Researcher: The binder covers a patch of a bacterial DUF3565 domain-containing protein, made up of the N-terminus, a strand tryptophan, the loop after it and one face of a helix. Our binder is an antibody Fv, numbered sequentially along each chain.

The target sequence is: MPEYCVNKNLDSQGKNHEVHRLDQHRRKDGTFGYCRWLPKKENQVELGWHLGCAQAVQKSKREHFANSDGCFHCSEECHEG

The starting design is: VH: DVQLQESGPSLVKPSQTLSLTCSVTGDSITSNFWSWIRKFPGNRLEYMGFVSYNGKTFYNPSLKSRISITRDTSKNQYYLDLNSVTTEDTATYYCANLLFEYWGQGTLVTVSA VL: DIVLTQSPATLSVTPGNSVSLSCRASQSVFNLVHWYQQKSHESPRLLIKYASERASGIPSRFSGSGSGTDFTLSINSVETEDFGMYFCQQLFDAPYTFGGGTKLEIK

Computed backbone of the complex, before any changes:
């Protein structure tokens, strides 16, 4: 059950605040580690531990940013663009 | 066949620290999240917190800085410390895994002068 | 904290009749609700996982339904062994809070 955060800053398109998992995991390229697109610590808003990214995104939308979206790389199931 | 067993004192004086042990058999404490829950007189259940597989913790804000949950991986045990207790901390204390499939039998702790 | 409101507080039933117990969350918790039975001097017994999945060894007369904010535990043809306390719990966000409980008692 990973911890999650949301980026205080908008994505490169100026559209969404991205939700990331904060644990080490197997990345898409087969390497093991943290999401490579994590924001710096000062730009992370904590979302706590969740069973999946859907719960983390819902919490972020309710408590922080209505335009929250899953990171394409570490939360792809919840990435809508 | 996972089993959890609480142990510790049944009587604690006000202002002291309540300390309990949960012994886990049938699973490694490094492979799950492990919780403490308590039941007050009157059948109210309170989720107190957990220690994760990597040693990180969550504590219920209602307990503020009074709570500490730790573990000893060599003994396959995890612990509850609750500081500065009052009579309002009288409850049956349970240990459980994160998904609450396995519960200890519970131990009644009375806080009384 | 997410508040779970259980109703009724007490439910009196004649064995053989069916009942439904309500649990309402203060915000959506998806299907992340568990239901427990607790008899006097025993630990909680997991009945229903994730709103609708019966836990191992639980009789088929127990069933759960709901999602979002409104959840129901149903007991079809209540047996004398079913009397006791029933609690719901949300697993969406810590602290993983419990409802206040429903006492099921013989009428």
């Amino acid at each position: 059950m990973p911890e999650y955060c949301v980026n205080k800053n908008l994505d490169s398109q100026g559209k969404n605040h991205e939700v990331h998992r904060l644990d080490q995991h197997r990345r898409k390229d087969g390497t093991f580690g943290y999401c490579r697109w994590l924001p710096k610590k000062e730009n992370q808003v904590e979302l706590g531990w969740h069973l999946g990214c859907a719960q983390a995104v819902q919490k972020s939308k309710r408590e922080h940013f209505a335009n929250s979206d899953g990171c394409f790389h570490c939360s792809e199931e919840c990435h809508e663009g | 066949d996972v089993q959890l067993q609480e142990s510790g004192p049944s009587l604690v004086k006000p202002s002291q620290t309540l300390s309990l042990t949960c012994s886990v058999t049938g699973d490694s404490i490094t492979s799950n999240f492990w919780s403490w829950i308590r039941k007050f007189p009157g059948n109210r259940l309170e989720y107190m917190g957990f220690v994760s597989y990597n040693g990180k913790t969550f504590y219920n804000p209602s307990l503020k800085s009074r709570i500490s949950i730790t573990r000893d991986t060599s003994k396959n045990q995890y612990y509850l410390d609750l500081n500065s207790v009052t009579t309002e901390d009288t409850a049956t204390y349970y240990c459980a895994n994160l998904l609450f499939e396995y519960w200890g039998q519970g131990t009644l702790v009375t806080v009384s002068a | 904290d997410i508040v779970l409101t259980q109703s009724p507080a007490t439910l009196s039933v004649t064995p053989g009749n069916s009942v439904s117990l309500s649990c309402r969350a203060s915000q959506s918790v998806f299907n992340l609700v568990h239901w427990y039975q607790q008899k006097s001097h025993e630990s909680p017994r997991l009945l229903i996982k994730y709103a609708s999945e019966r836990a191992s060894g639980i009789p088929s007369r127990f069933s759960g339904s709901g999602s979002g904010t409104d959840f129901t535990l149903s007991i079809n043809s209540v047996e004398t062994e079913d009397f006791g306390m029933y609690f719901c719990q949300q697993l969406f966000d810590a602290p993983y809070t419990f409802g206040g409980g429903t006492k099921l008692e013989i009428k």

Modeller: All the structures and outcomes here come from computation, with nothing measured. The heavy chain covers target Met1, Glu3 and Trp49. The light chain covers His50, Leu51 and the helix from Ala54 to Glu63.

Researcher: The first step pairs heavy-chain F58Y with light-chain L32S. What happens?

Modeller: The pair ranks far worse, with no reliable pose. Heavy-chain Phe58 in CDR-H2 only grazes target Trp49, while light-chain Leu32 in CDR-L1 packs against target Leu51 and Gln55. A small, polar serine probably cannot replace that packing, but the swaps are not separated here.

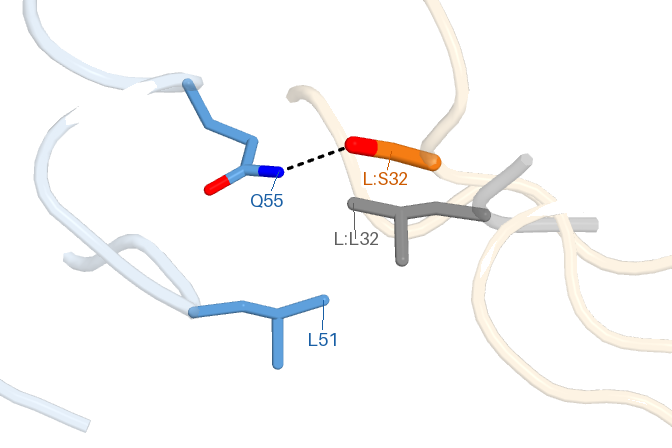
Light-chain L32S beside target Leu51 and Gln55, with the old side chain gray, the new one orange and target residues blue. Throughout, dashed lines are the polar contacts of just the one model drawn; the discussion ignores those that don't recur across predictions.

Researcher: What about light-chain Y96W, in CDR-L3?

Modeller: It ranks worse than the starting design. Tyr96 brushes target Met1 and Trp49. Tryptophan offers a larger ring, but no dependable pose emerges, so the contacts cannot tell us why.

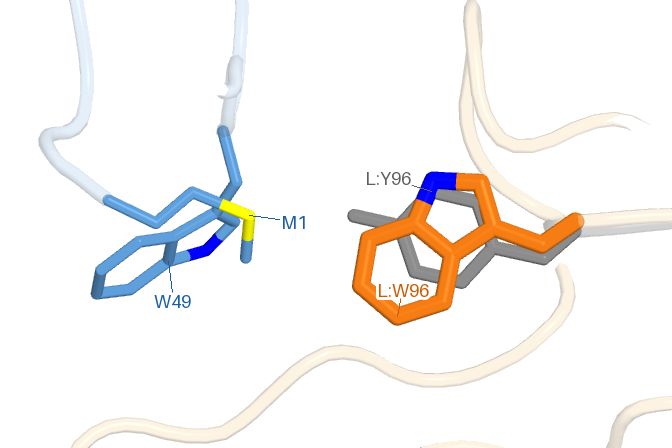
Light-chain Y96W with target Met1 and Trp49.

Researcher: And light-chain A94M, in the same loop?

Modeller: Predicted affinity rises, making this the best design so far. Ala94 has no consistent target contact, whereas methionine just reaches target Met1 and Trp49, and heavy-chain Phe50 gains packing on Met1. The longer nonpolar side chain may help enclose that patch. Meanwhile, light-chain Ser28 loses its backbone hydrogen bond to target Gln58, and light-chain Phe30 its packing on Ala54 and Gln55.

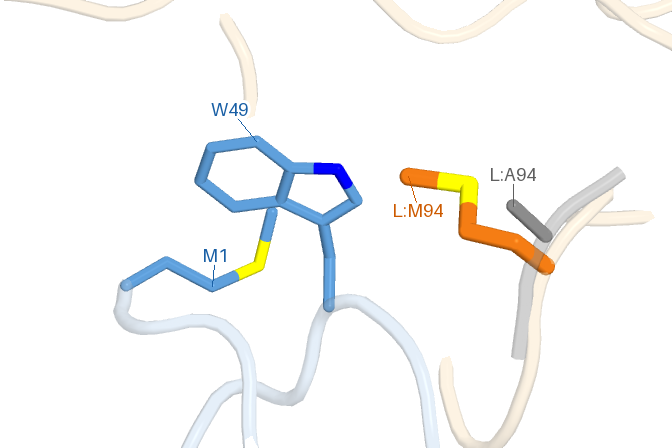
Light-chain A94M with target Met1 and Trp49.

Researcher: How does light-chain Y96W do with Met94 in place?

Modeller: Now it is predicted to strengthen binding, and it is kept. Tyr96 only skims target Met1 and Leu51 in this design, while tryptophan rests against both. Light-chain Leu91 also gains packing on Leu51, though light-chain Gln27 loses its packing on target Arg62. Only Met94 distinguishes the two attempts, so it may set up a fit that accommodates the broader ring.

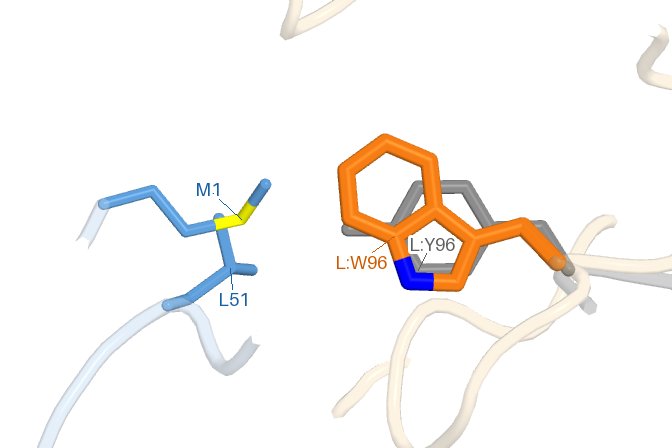
Light-chain Y96W with target Met1 and Leu51.

Researcher: What does heavy-chain F33L do in CDR-H1?

Modeller: Predicted affinity falls against the best design so far. Phe33 lies against target Met1 and Trp49, but leucine keeps only a faint touch on Met1. Spanning both seems to take the reach and flat face of a ring.

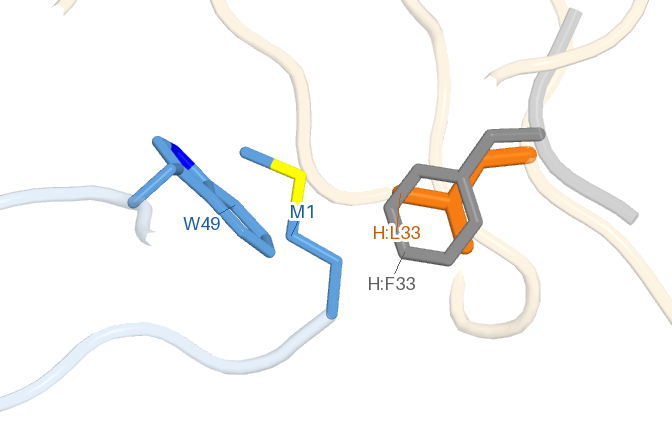
Heavy-chain F33L with target Met1 and Trp49.

Researcher: Next come heavy-chain F50L and light-chain S28W together.

Modeller: That design ranks far worse. Heavy-chain Phe50 in CDR-H2 packs on target Met1 and Trp49, while leucine hardly reaches Met1. Light-chain Ser28 grazes target Arg62, and tryptophan finds no steady partner.

Elsewhere, heavy-chain Ser52 takes up packing on Trp49 as heavy-chain Phe58 loses it. Light-chain Phe92 loses its backbone hydrogen bond to target His50, and light-chain Asp93 trades its salt bridge with target Lys59 for one with Arg62. Removing the Phe50 ring is a plausible cause, but either swap could contribute.

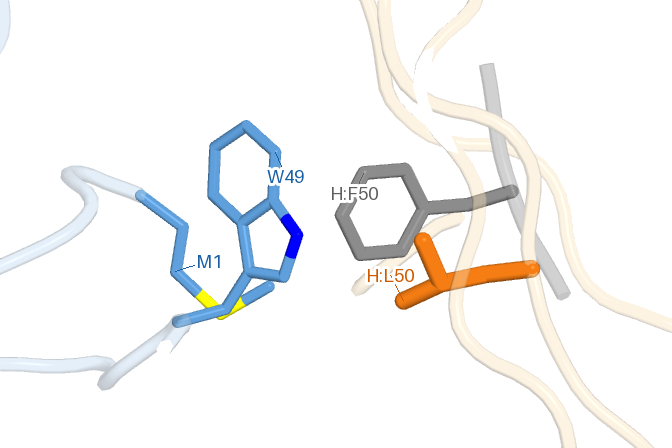
Heavy-chain F50L with target Met1 and Trp49.

Researcher: How does light-chain L91V fare in CDR-L3?

Modeller: It is predicted to weaken binding greatly. Leu91 sits against target Leu51, and with valine the complex has no trustworthy pose. Valine is shorter and branches closer to the backbone, so shape may be the problem.

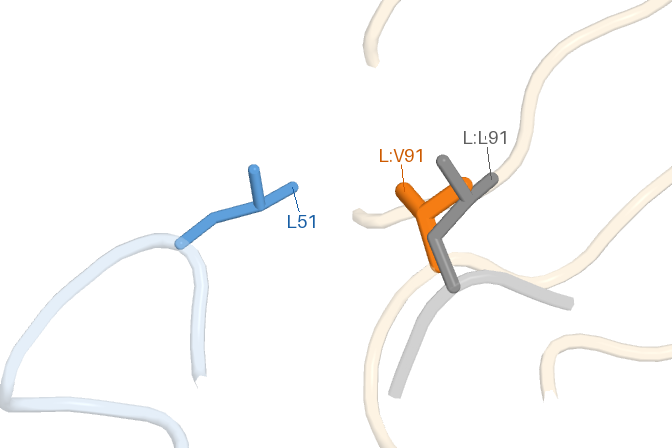
Light-chain L91V with target Leu51.

Researcher: And heavy-chain L98V, in CDR-H3?

Modeller: This ranks worse. Leu98 packs against target Met1, which valine scarcely touches. Both are nonpolar, so the loss of reach is the likely cost.

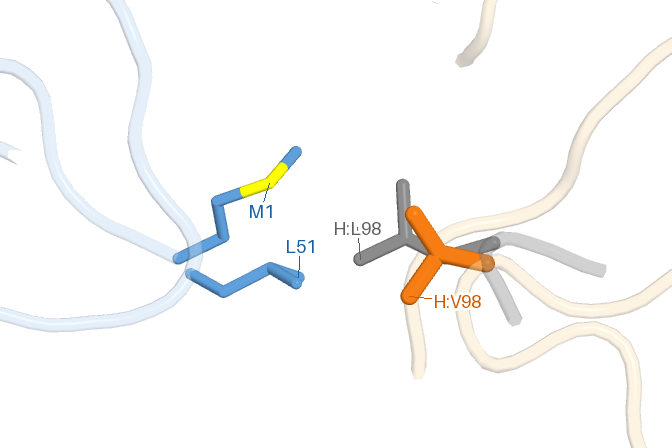
Heavy-chain L98V with target Met1 and Leu51.

Researcher: What happens when heavy-chain F58Y comes with light-chain F92T?

Modeller: Predicted affinity rises, and both swaps join the best design so far. Heavy-chain Tyr58 packs on target Trp49 as phenylalanine did. In CDR-L3, Thr92 keeps the backbone hydrogen bond to target His50 and the packing on Gln55, but gives up Phe92's contact with Gln58.

Light-chain Ser28 regains its backbone hydrogen bond to Gln58, and Phe30 its packing on Ala54 and Gln55. The smaller threonine may let CDR-L1 settle onto the helix, though neither swap can be credited alone. Since Tyr58 is tolerated here, L32S looks the likelier culprit in the first step.

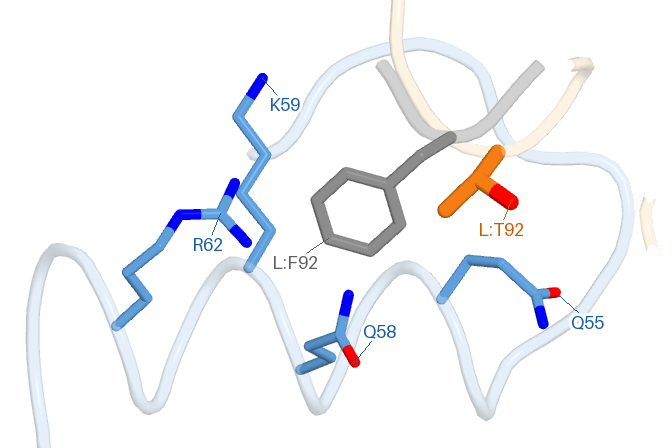
Light-chain F92T with target Gln55, Gln58, Lys59 and Arg62.

Researcher: What about heavy-chain F33V combined with light-chain L91F?

Modeller: Together they rank far worse. Valine loses the hold that heavy-chain Phe33 has on target Met1 and Trp49, and heavy-chain Lys56 loses its salt bridge to target Glu3. Light-chain Phe91 still packs on target Leu51, as leucine does. The loss at position 33 echoes F33L, but we cannot tell what the ring at 91 contributes.

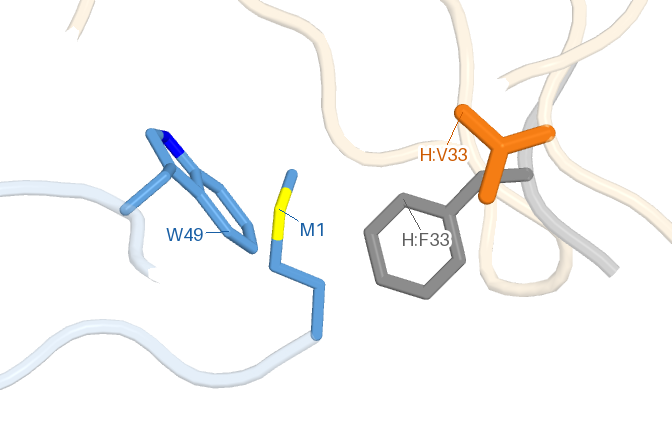
Heavy-chain F33V with target Met1 and Trp49.

Researcher: And light-chain L91T?

Modeller: Predicted affinity falls. Leucine's packing on target Leu51 dwindles to a light touch with threonine, which again suggests that a short, branched side chain fits poorly. The contacts do not explain why the more polar threonine costs less than valine did in an earlier design.

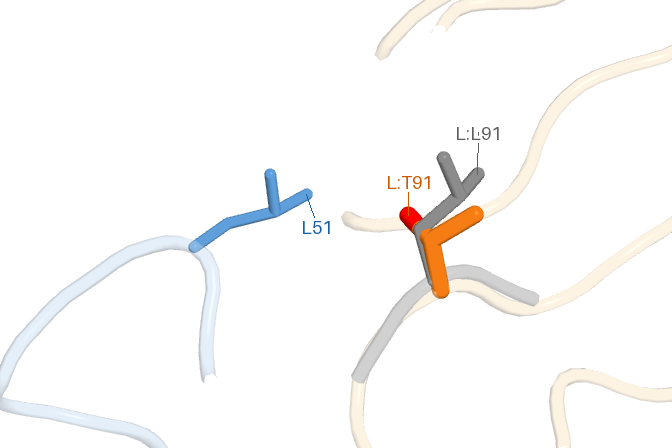
Light-chain L91T with target Leu51.

Researcher: What does heavy-chain F50K do?

Modeller: It is predicted to weaken binding sharply, and no pose is reliable. Phe50 covers target Met1 and Trp49. Lysine removes the ring and would bring a charge to a nonpolar patch. Taken with the F50L design, this suggests the site favors an aromatic face.

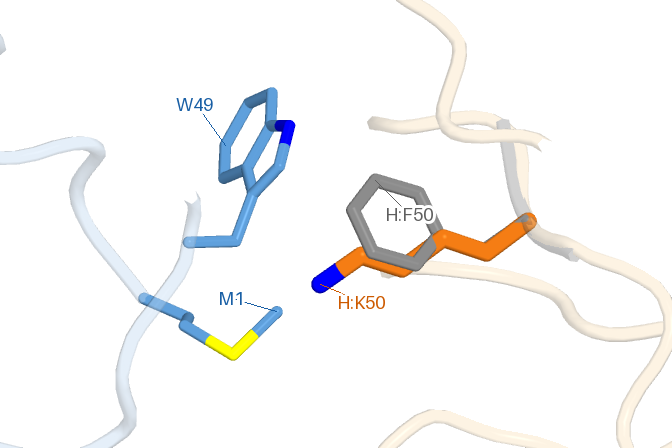
Heavy-chain F50K, laid onto the earlier design's pose, with target Met1 and Trp49.

Researcher: How about light-chain S28R, in CDR-L1?

Modeller: It ranks about level, so Ser28 stays. Serine and arginine make the same backbone hydrogen bond to target Gln58. That bond appears indifferent to the swap, and the longer side chain adds no new partner.

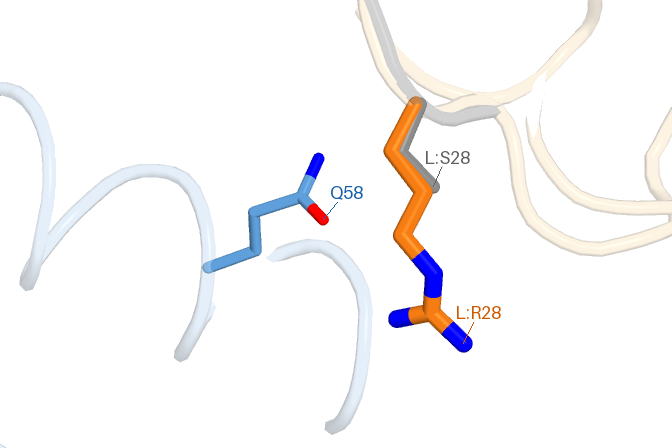
Light-chain S28R with target Gln58.

Researcher: What comes of light-chain L91K?

Modeller: Predicted affinity falls steeply. Lysine packs on target Leu51 just as leucine does, so the contacts alone do not account for it. The likely cost is placing a charge in nonpolar surroundings. Across the variants here, leucine seems to offer a suitable mix of length, shape and neutrality.

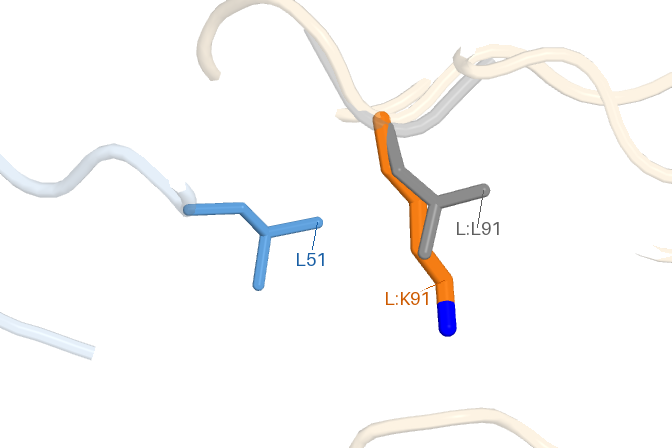
Light-chain L91K with target Leu51.

Researcher: And heavy-chain Y58E?

Modeller: It ranks far worse. Glutamate still lies against target Trp49, as Tyr58 does, and heavy-chain Ser52 gains packing there too. Contact is evidently not enough: a carboxylate is probably a poor substitute for the ring that phenylalanine or tyrosine presents to the tryptophan.

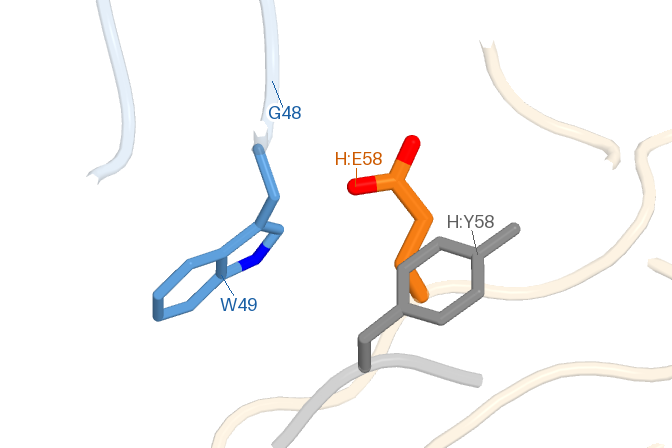
Heavy-chain Y58E with target Gly48 and Trp49.

Researcher: Which design comes out best overall?

Modeller: The one carrying heavy-chain F58Y and light-chain F92T, A94M and Y96W. It ranks far better than the start, and its predicted interface is moderately confident.

Its sequence is: VH: DVQLQESGPSLVKPSQTLSLTCSVTGDSITSNFWSWIRKFPGNRLEYMGFVSYNGKTYYNPSLKSRISITRDTSKNQYYLDLNSVTTEDTATYYCANLLFEYWGQGTLVTVSA VL: DIVLTQSPATLSVTPGNSVSLSCRASQSVFNLVHWYQQKSHESPRLLIKYASERASGIPSRFSGSGSGTDFTLSINSVETEDFGMYFCQQLTDMPWTFGGGTKLEIK

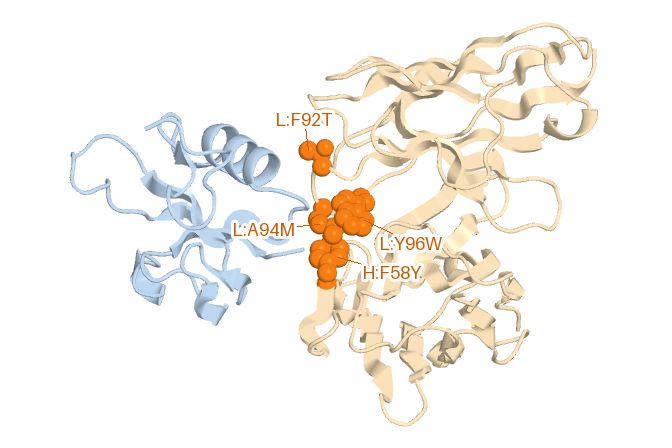
The whole final complex, with the target pale blue, the binder pale orange and side chains that differ from the start as orange spheres.

Researcher: So what does this target want from a binder?

Modeller: The predictions favor close nonpolar cover of target Met1, Trp49 and Leu51. That means rings at heavy-chain 33, 50 and 58 around Trp49, and the reach of leucine at heavy-chain 98 and light-chain 91. Light-chain Trp96 spans Met1 and Leu51, but is favored only with Met94 present. Heavy-chain Leu99 and light-chain Leu32 also cover Leu51.

Around that core, the modelled interface has light-chain Phe30 on the helix and backbone hydrogen bonds from light-chain Thr92 and Ser28 to target His50 and Gln58. Charges pair up, heavy-chain Lys56 with target Glu3 and light-chain Asp93 with target Lys59 and Arg62, although Asp93 also sits near the like-charged Glu63.

The predictions argue against shortening the core side chains, removing the heavy-chain rings, or putting a charge at heavy-chain 50 or 58 or light-chain 91.